# Fitting a nanobody to an amoebal FERM domain protein

An arginine stands out on a strand of the target, a FERM domain-containing protein from Entamoeba histolytica. Its side chain combines a long hydrocarbon stem with a positively charged tip, and the surrounding site includes hydrophobic residues from strands and a helix. The binder is a 124-residue nanobody, for which the starting prediction finds no reliable placement on the target.

Target sequence: MTKVVTMRIRFPKTYPVIYKTLRVDGELTVKASIEFIAEALHMPPEDGIGLYLPSAKKWLDNGTTLATYQEDIGEEVCLIHF

Starting nanobody: QVQLQESGGGLVQAGDSLRLSCAASGRTSSINTVGWFRQAPGKEREFVAGINLRSGSTHYADFVKGRFTISRDNVKNTVYLQMNSLKPEDTAVYYCAADHLSLYIDEPIFADYWGQGTQVTVSS

Modelled complex:
Amino acid sequence: MTKVVTMRIRFPKTYPVIYKTLRVDGELTVKASIEFIAEALHMPPEDGIGLYLPSAKKWLDNGTTLATYQEDIGEEVCLIHF
Amino acid sequence: QVQLQESGGGLVQAGDSLRLSCAASGRTSSINTVGWFRQAPGKEREFVAGINLRSGSTHYADFVKGRFTISRDNVKNTVYLQMNSLKPEDTAVYYCAADHLSLYIDEPIFADYWGQGTQVTVSS
Repeated sequence: MTKVVTMRIRFPKTYPVIYKTLRVDGELTVKASIEFIAEALHMPPEDGIGLYLPSAKKWLDNGTTLATYQEDIGEEVCLIHF
Repeated sequence: QVQLQESGGGLVQAGDSLRLSCAASGRTSSINTVGWFRQAPGKEREFVAGINLRSGSTHYADFVKGRFTISRDNVKNTVYLQMNSLKPEDTAVYYCAADHLSLYIDEPIFADYWGQGTQVTVSS
């Protein structure tokens, strides 16, 4: 069974959605999650974009699974450019 | 935009079967997940079953395991809920719901699109 992570995401101004709460596959890496979301929204792949956690004032590591951050992600996460 | 229309509800007796259909129209190629929810009078809307349209993966609420099956017909843009061994406690309005981002929708907050619902009544 796939671990599922709930994320409340604030999107960049260039995306067709501003804010959304999602069930995401927690076994994906942060980078793979960003790519999945972009594909689902018909957005091109981008360099220099990541997930930022404002409550902890840190960027989520692209190579780490979302499930690793599961206890941290309970609040808003920002998809933004560095 | 996506429109969802449920059909197949009705009055049946305990032990009977029904098949519900959820037909999608509009920009259906962007839908990632479809789910069925139900709401009995005086109760909150609860998750029944869901399917990921990209992978075909299915998941079910605990109370449903073994009795209901969710499936899809991608050609017709239709998702089905086969309900077997119906019980009076299954009586509810059944709603189809969809979302284009979430992996699956097991709570109403994760669904952007909803149908109007179809009544299922199971008499004892």

No binding was measured: every structure and outcome here is a computational prediction. Each variant is made from the current lead, the best design so far, and compared with it. All mutations are in the nanobody, which is numbered sequentially rather than by an antibody scheme.

## 1. Position 101

Changing L to F at position 101, in CDR3, lowers predicted affinity. The mutation trades a branched side chain for a larger, rigid ring. Neither version has a dependable binding mode, so contacts cannot explain the difference. The starting design remains the lead.

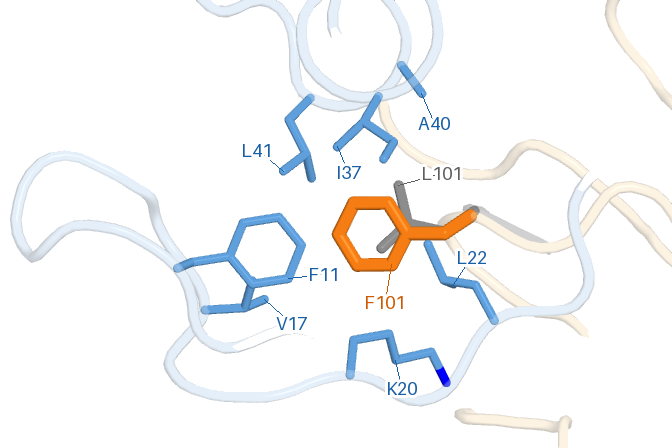
L to F at position 101 near target K20, L22, I37 and L41, with the old side chain in gray, the new one in orange and target residues in blue. Only one of the repeated predictions is pictured each time, with dashes for its possible hydrogen bonds; the text counts only contacts that most of the models share.

## 2. Position 106

With D to W at position 106, also in CDR3, predicted affinity is lower. A small acid gives way to a bulky aromatic group, but the nanobody's placement is uncertain before and after, so no particular interaction can be blamed. The mutation is dropped.

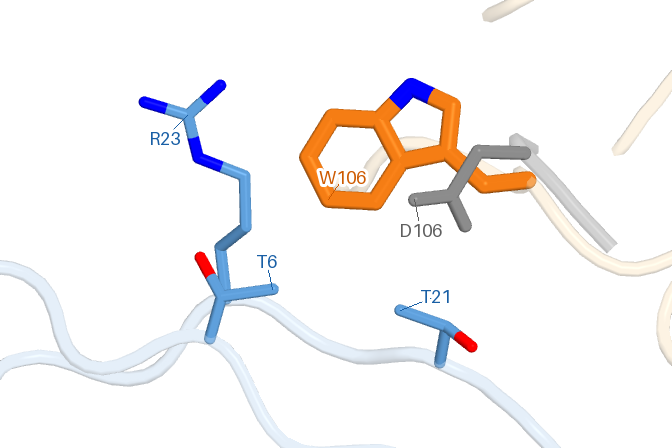
D to W at position 106 near target T6, T21 and R23, with the old binder laid onto the new pose.

## 3. Positions 103, 104 and 109

This variant combines L to V at position 103, Y to L at position 104 and I to E at position 109, and its predicted affinity is far higher. A defined complex now emerges. Nanobody V103 nestles among target M1, V4, R23 and V24, and its backbone hydrogen-bonds to that of R23. The new L104 only grazes R23, while E109 forms a salt bridge with the target's R8.

Hydrophobic packing, backbone pairing and charge attraction are all plausible contributors, but this variant cannot divide the credit among its mutations. All three carry forward in the new lead.

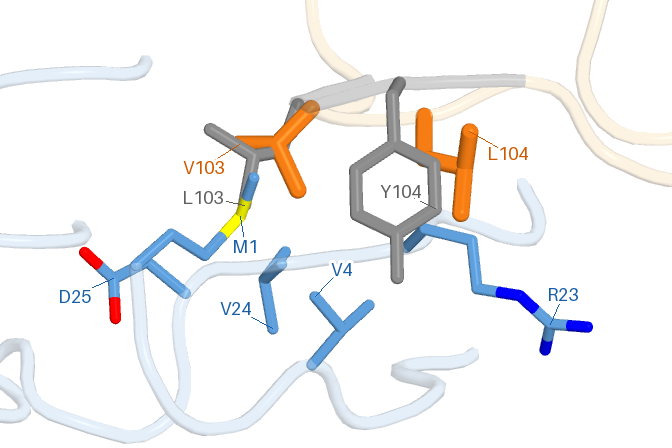
L to V at position 103 and Y to L at position 104, beside target M1, V4, R23, V24 and D25.

## 4. Position 101

Tried in this new background, L to F at position 101 makes predicted affinity far lower. The lead's leucine lies against target K20, L22 and L41, between strand and helix. With phenylalanine, the model no longer settles on a binding mode. Both side chains are hydrophobic, so size or shape is the likely problem, and leucine stays.

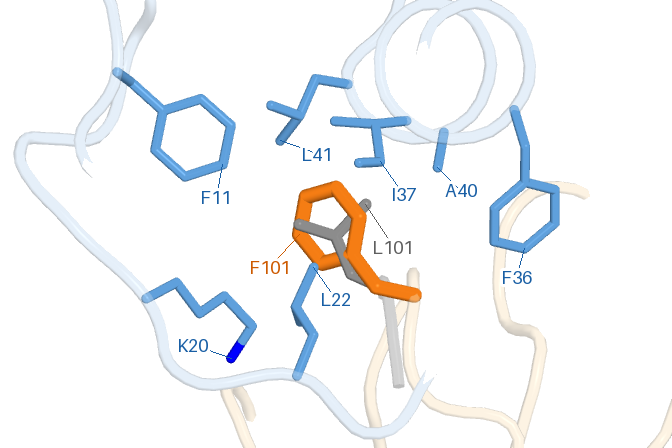
L to F at position 101 among target K20, L22, F36, I37 and L41.

## 5. Position 106

Predicted affinity falls sharply with D to K at position 106. In the lead, the aspartate makes a salt bridge with target R23. Lysine puts a positive charge where that acid was, probably turning attraction into repulsion, and the complex becomes uncertain. The lead is unchanged.

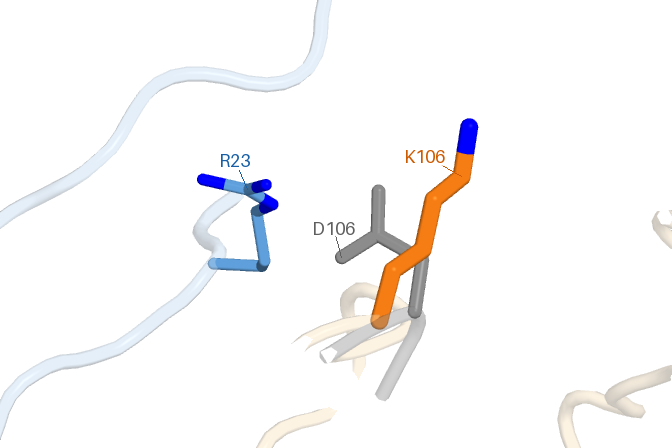
D to K at position 106 beside target R23, with the variant laid onto the earlier design's pose.

## 6. Position 106

The mutation D to T at position 106 also gives far lower predicted affinity. Threonine is small, polar and neutral, so it should not repel target R23, but it cannot form the salt bridge either. No reliable placement survives, which suggests that the acid itself is needed. D106 is kept.

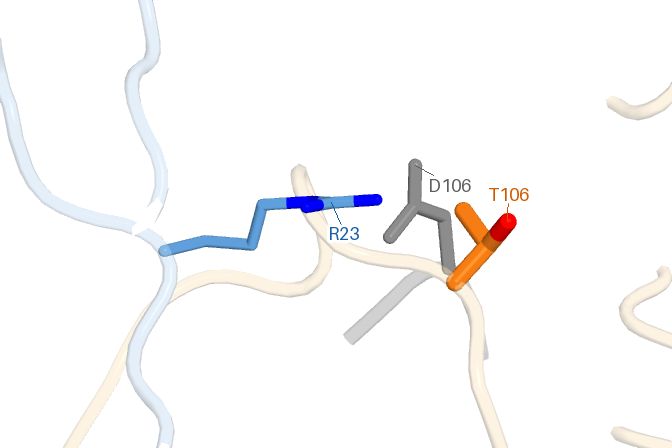
D to T at position 106 beside target R23, with the variant laid onto the earlier design's pose.

## 7. Position 33

In CDR1, T to A at position 33 raises predicted affinity. Neither residue touches the target consistently, so the contacts do not explain the gain. A smaller side chain might let neighboring loops settle differently, though that is only a guess. The variant becomes the current lead.

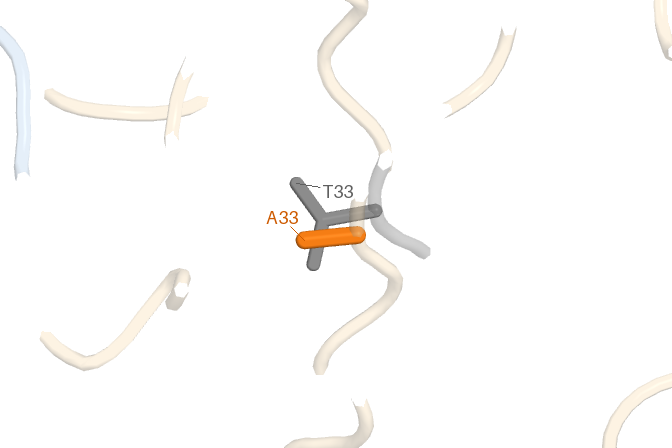
T to A at position 33, with no target residue close enough to be drawn.

## 8. Position 102

Mutating S to W at position 102, in CDR3, leaves predicted affinity far lower. The serine rests against target R23 and hydrogen-bonds to its backbone. Tryptophan lacks that hydroxyl and probably needs more room than is available so close to the strand. The binding mode dissolves into uncertainty, and serine stays.

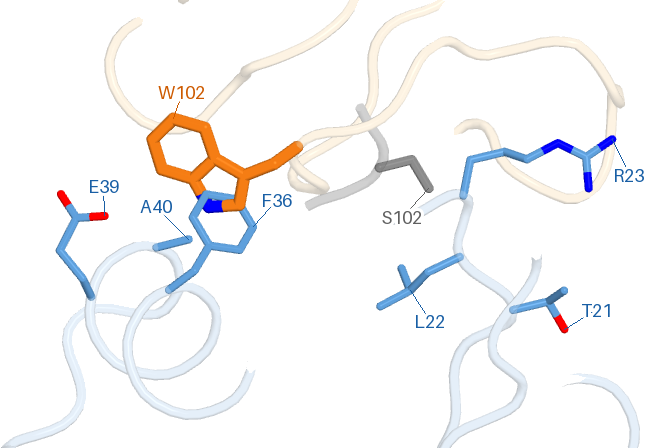
S to W at position 102 near target T21, L22, R23 and F36, with the variant laid onto the earlier design's pose.

## 9. Position 100

For H to I at position 100, in CDR3, predicted affinity is higher. Histidine only brushes F36 and A40 on the target's helix, whereas isoleucine sits firmly against A40. An aliphatic side chain plausibly suits alanine's methyl group better than a polar ring does. Farther along the loop, nanobody V103 regains its contact with target M1, which had slipped since it first appeared. This variant takes over as the lead.

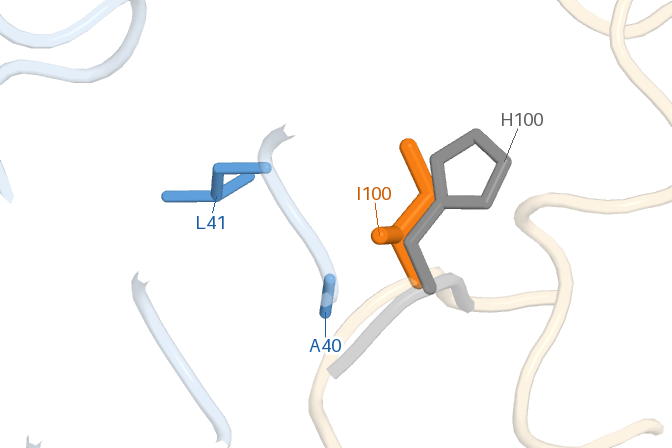
H to I at position 100 beside target A40 and L41.

## 10. Position 101

With isoleucine now next door, L to F at position 101 again makes predicted affinity far lower. The lead's L101 touches target I37 as well as K20, L22 and L41, while the phenylalanine variant cannot be placed with any certainty. The ring has fared worse in each background, consistent with a hollow that fits leucine closely. The mutation is discarded.

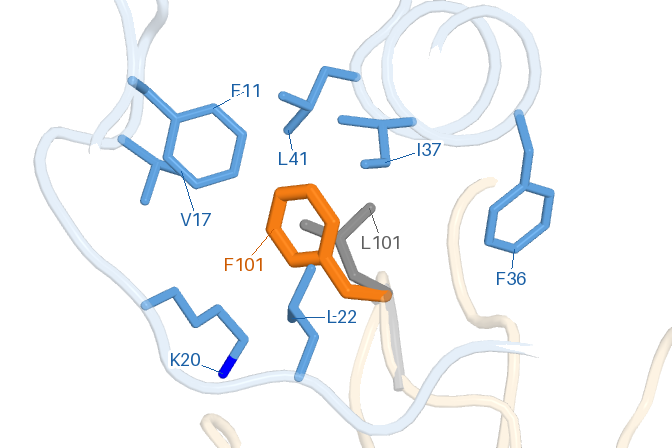
L to F at position 101 among target F11, K20, L22, I37 and L41.

## 11. Position 99

A large drop in predicted affinity follows D to E at position 99, in CDR3. The aspartate forms a salt bridge with target K20. Glutamate keeps the charge and adds just a methylene group, yet the model loses its defined complex. The longer side chain may misplace the carboxylate or disturb the loop, and the lead keeps D99.

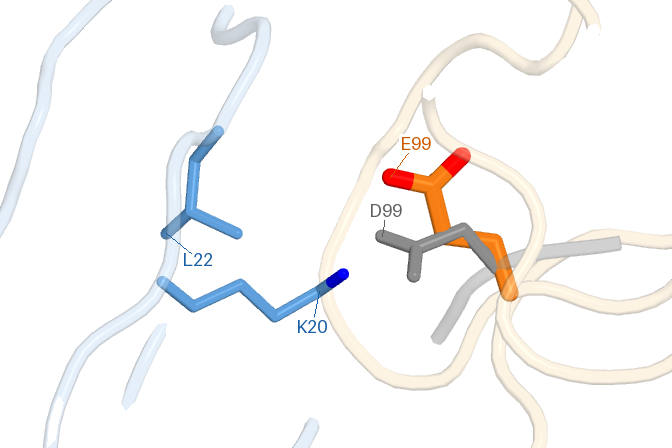
D to E at position 99 beside target K20 and L22.

## 12. Positions 54, 99 and 104

Together, R to H at position 54, D to N at position 99 and L to D at position 104 give far lower predicted affinity. In the lead, R54 of CDR2 leans on target F36, D99 pairs with K20, and L104 skims R23. The variant shortens the first side chain, neutralizes the second and charges the third, and it has no trustworthy placement. Losing the charge opposite K20 is a plausible cause, but the effects cannot be separated. None is kept.

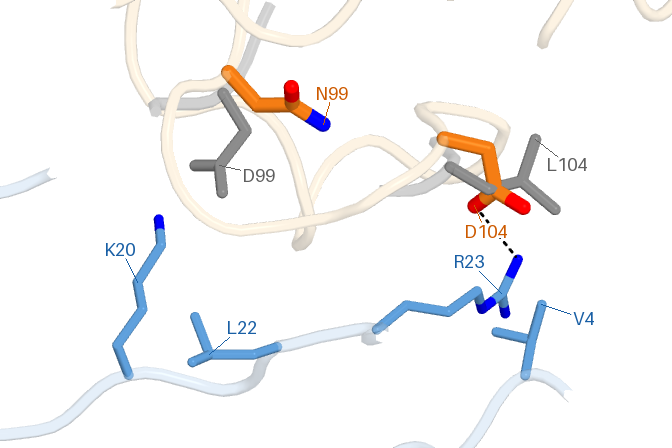
L to D at position 104 and D to N at position 99, near target V4, K20, L22 and R23.

## 13. Positions 102, 103 and 109

Combining S to W at position 102, V to W at position 103 and E to R at position 109 lowers predicted affinity greatly, and the binding mode becomes unclear. Large rings replace the compact residues that hydrogen-bond to the backbone of target R23. By now, nanobody E109 makes only glancing contact with target R8 and T21, though an arginine there could repel R8. Tryptophan at 102 was already very costly alone, so little can be learned about the other mutations. The current lead stands.

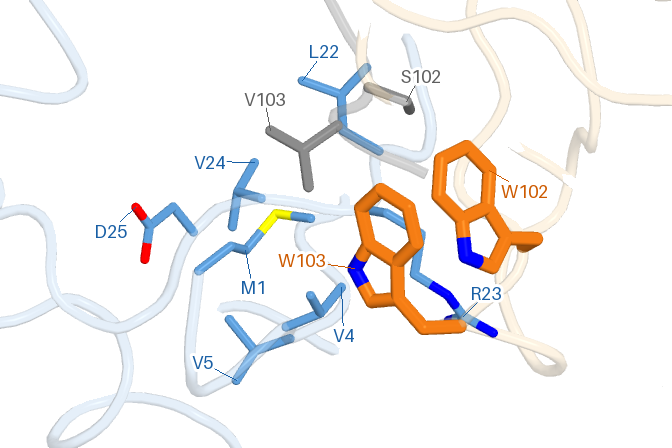
V to W at position 103 and S to W at position 102 near target M1, V4, R23 and V24, with the variant laid onto the earlier design's pose.

## 14. Position 106

Predicted affinity is far lower with D to E at position 106. Glutamate preserves the salt bridge with target R23 and even lies against that residue, but nanobody V103 loses its own packing against R23. The longer acid may shift the arginine or the loop, although these modest contact changes do not fully explain so large a loss. Together with the lysine and threonine results, this suggests that both charge and length matter. Aspartate stays.

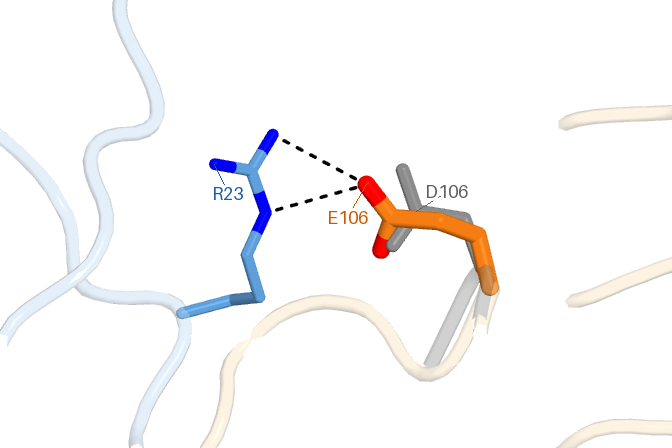
D to E at position 106 beside target R23.

## 15. Positions 54, 106 and 112

The variant with R to F at position 54, D to Y at position 106 and D to N at position 112 has much lower predicted affinity. It replaces the arginine resting on target F36 and removes the acids that pair with target R23 (D106) and K20 (D112, in CDR3). No convincing complex remains. Given the other results at 106, that mutation might be enough, leaving the individual effects at 54 and 112 unknown. All three are dropped.

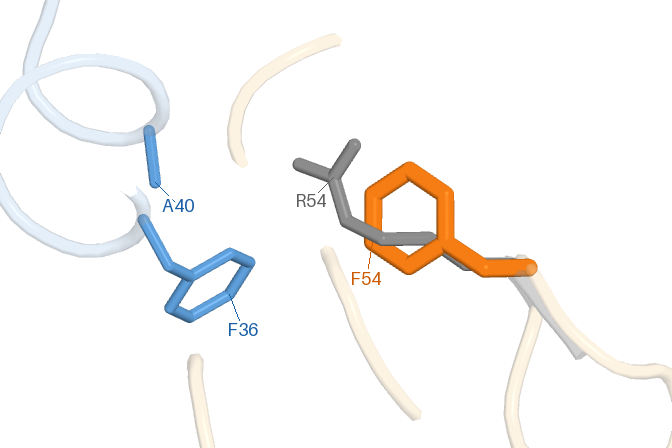
R to F at position 54 near target F36 and A40, with the variant laid onto the earlier design's pose.

## 16. Position 110

Changing F to Q at position 110, in CDR3, brings a steep fall in predicted affinity. The phenylalanine covers target T21, L22 and R23 along the strand. Flexible, polar glutamine probably cannot replace that broad hydrophobic face, and the nanobody's placement becomes unreliable. The lead retains F110.

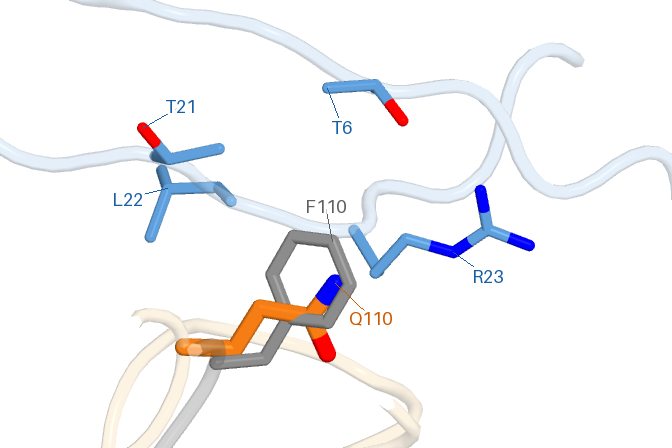
F to Q at position 110 beside target T6, T21, L22 and R23.

## 17. Position 103

With V to L at position 103, which restores the starting residue, predicted affinity is lower. Leucine keeps the backbone hydrogen bond with target R23 and still touches V4 and V24, but it gives up packing against M1 and R23 and reaches D25 instead. Shorter valine, which is common in strands, seems to fit better and is kept.

This variant isolates a benefit of valine. Since the complex survives without it, however, the other mutations since the start probably help hold the nanobody in place too.

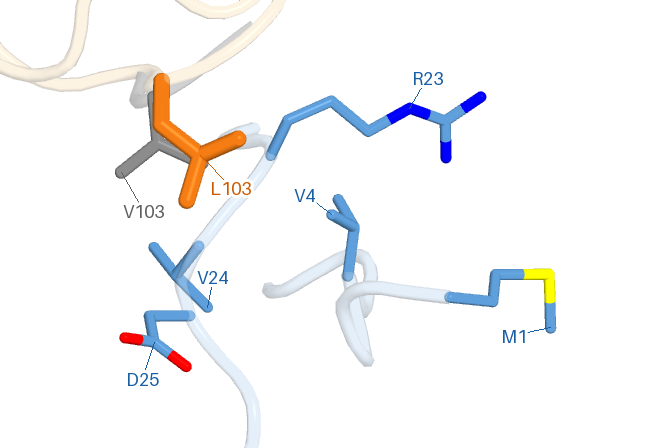
V to L at position 103 among target M1, V4, R23, V24 and D25.

## What this target wants from a binder

The best design is variant 9, with a confidently modelled interface and far higher predicted affinity than the start. It carries T to A at position 33, H to I at position 100, L to V at position 103, Y to L at position 104 and I to E at position 109.

Final nanobody: QVQLQESGGGLVQAGDSLRLSCAASGRTSSINAVGWFRQAPGKEREFVAGINLRSGSTHYADFVKGRFTISRDNVKNTVYLQMNSLKPEDTAVYYCAADILSVLIDEPEFADYWGQGTQVTVSS

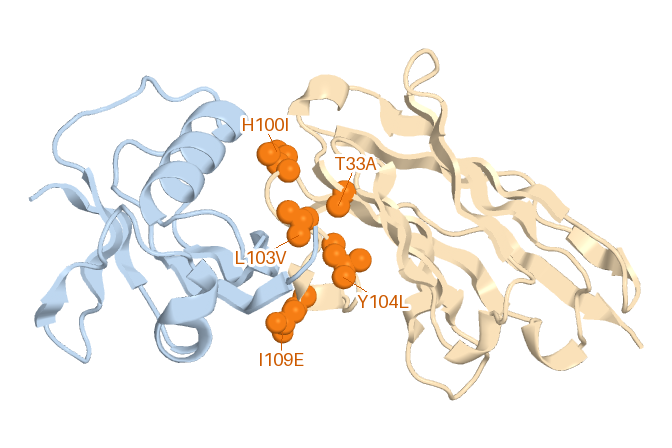
The whole final complex, with the target in pale blue, the binder in pale orange and the side chains that differ from the start as orange spheres.

The predictions favor a CDR3 that follows the target's strand from K20 to V24, with R23 as its focus. Small S102 and compact V103 hydrogen-bond to that arginine's backbone, short, acidic D106 meets its charge, and aromatic F110 covers the adjoining strand. Nanobody D99 and D112 pair with target K20, though D112 was never tested alone.

Toward the helix, the predictions favor aliphatic side chains: isoleucine at 100 against target A40, and leucine at 101 among L22, I37 and L41. Nanobody R54 adds contact with target F36, but its separate value is unknown, as is that of L104 and E109. Alanine at 33 is favored without any steady contact.

The changes to avoid, by these predictions, are large rings at 101 and 102, a longer side chain at 103, a polar replacement at 110, and loss of the negative charge at 106. Even glutamate is disfavored at 99 and 106, so this site appears to need the right reach as much as the right charge.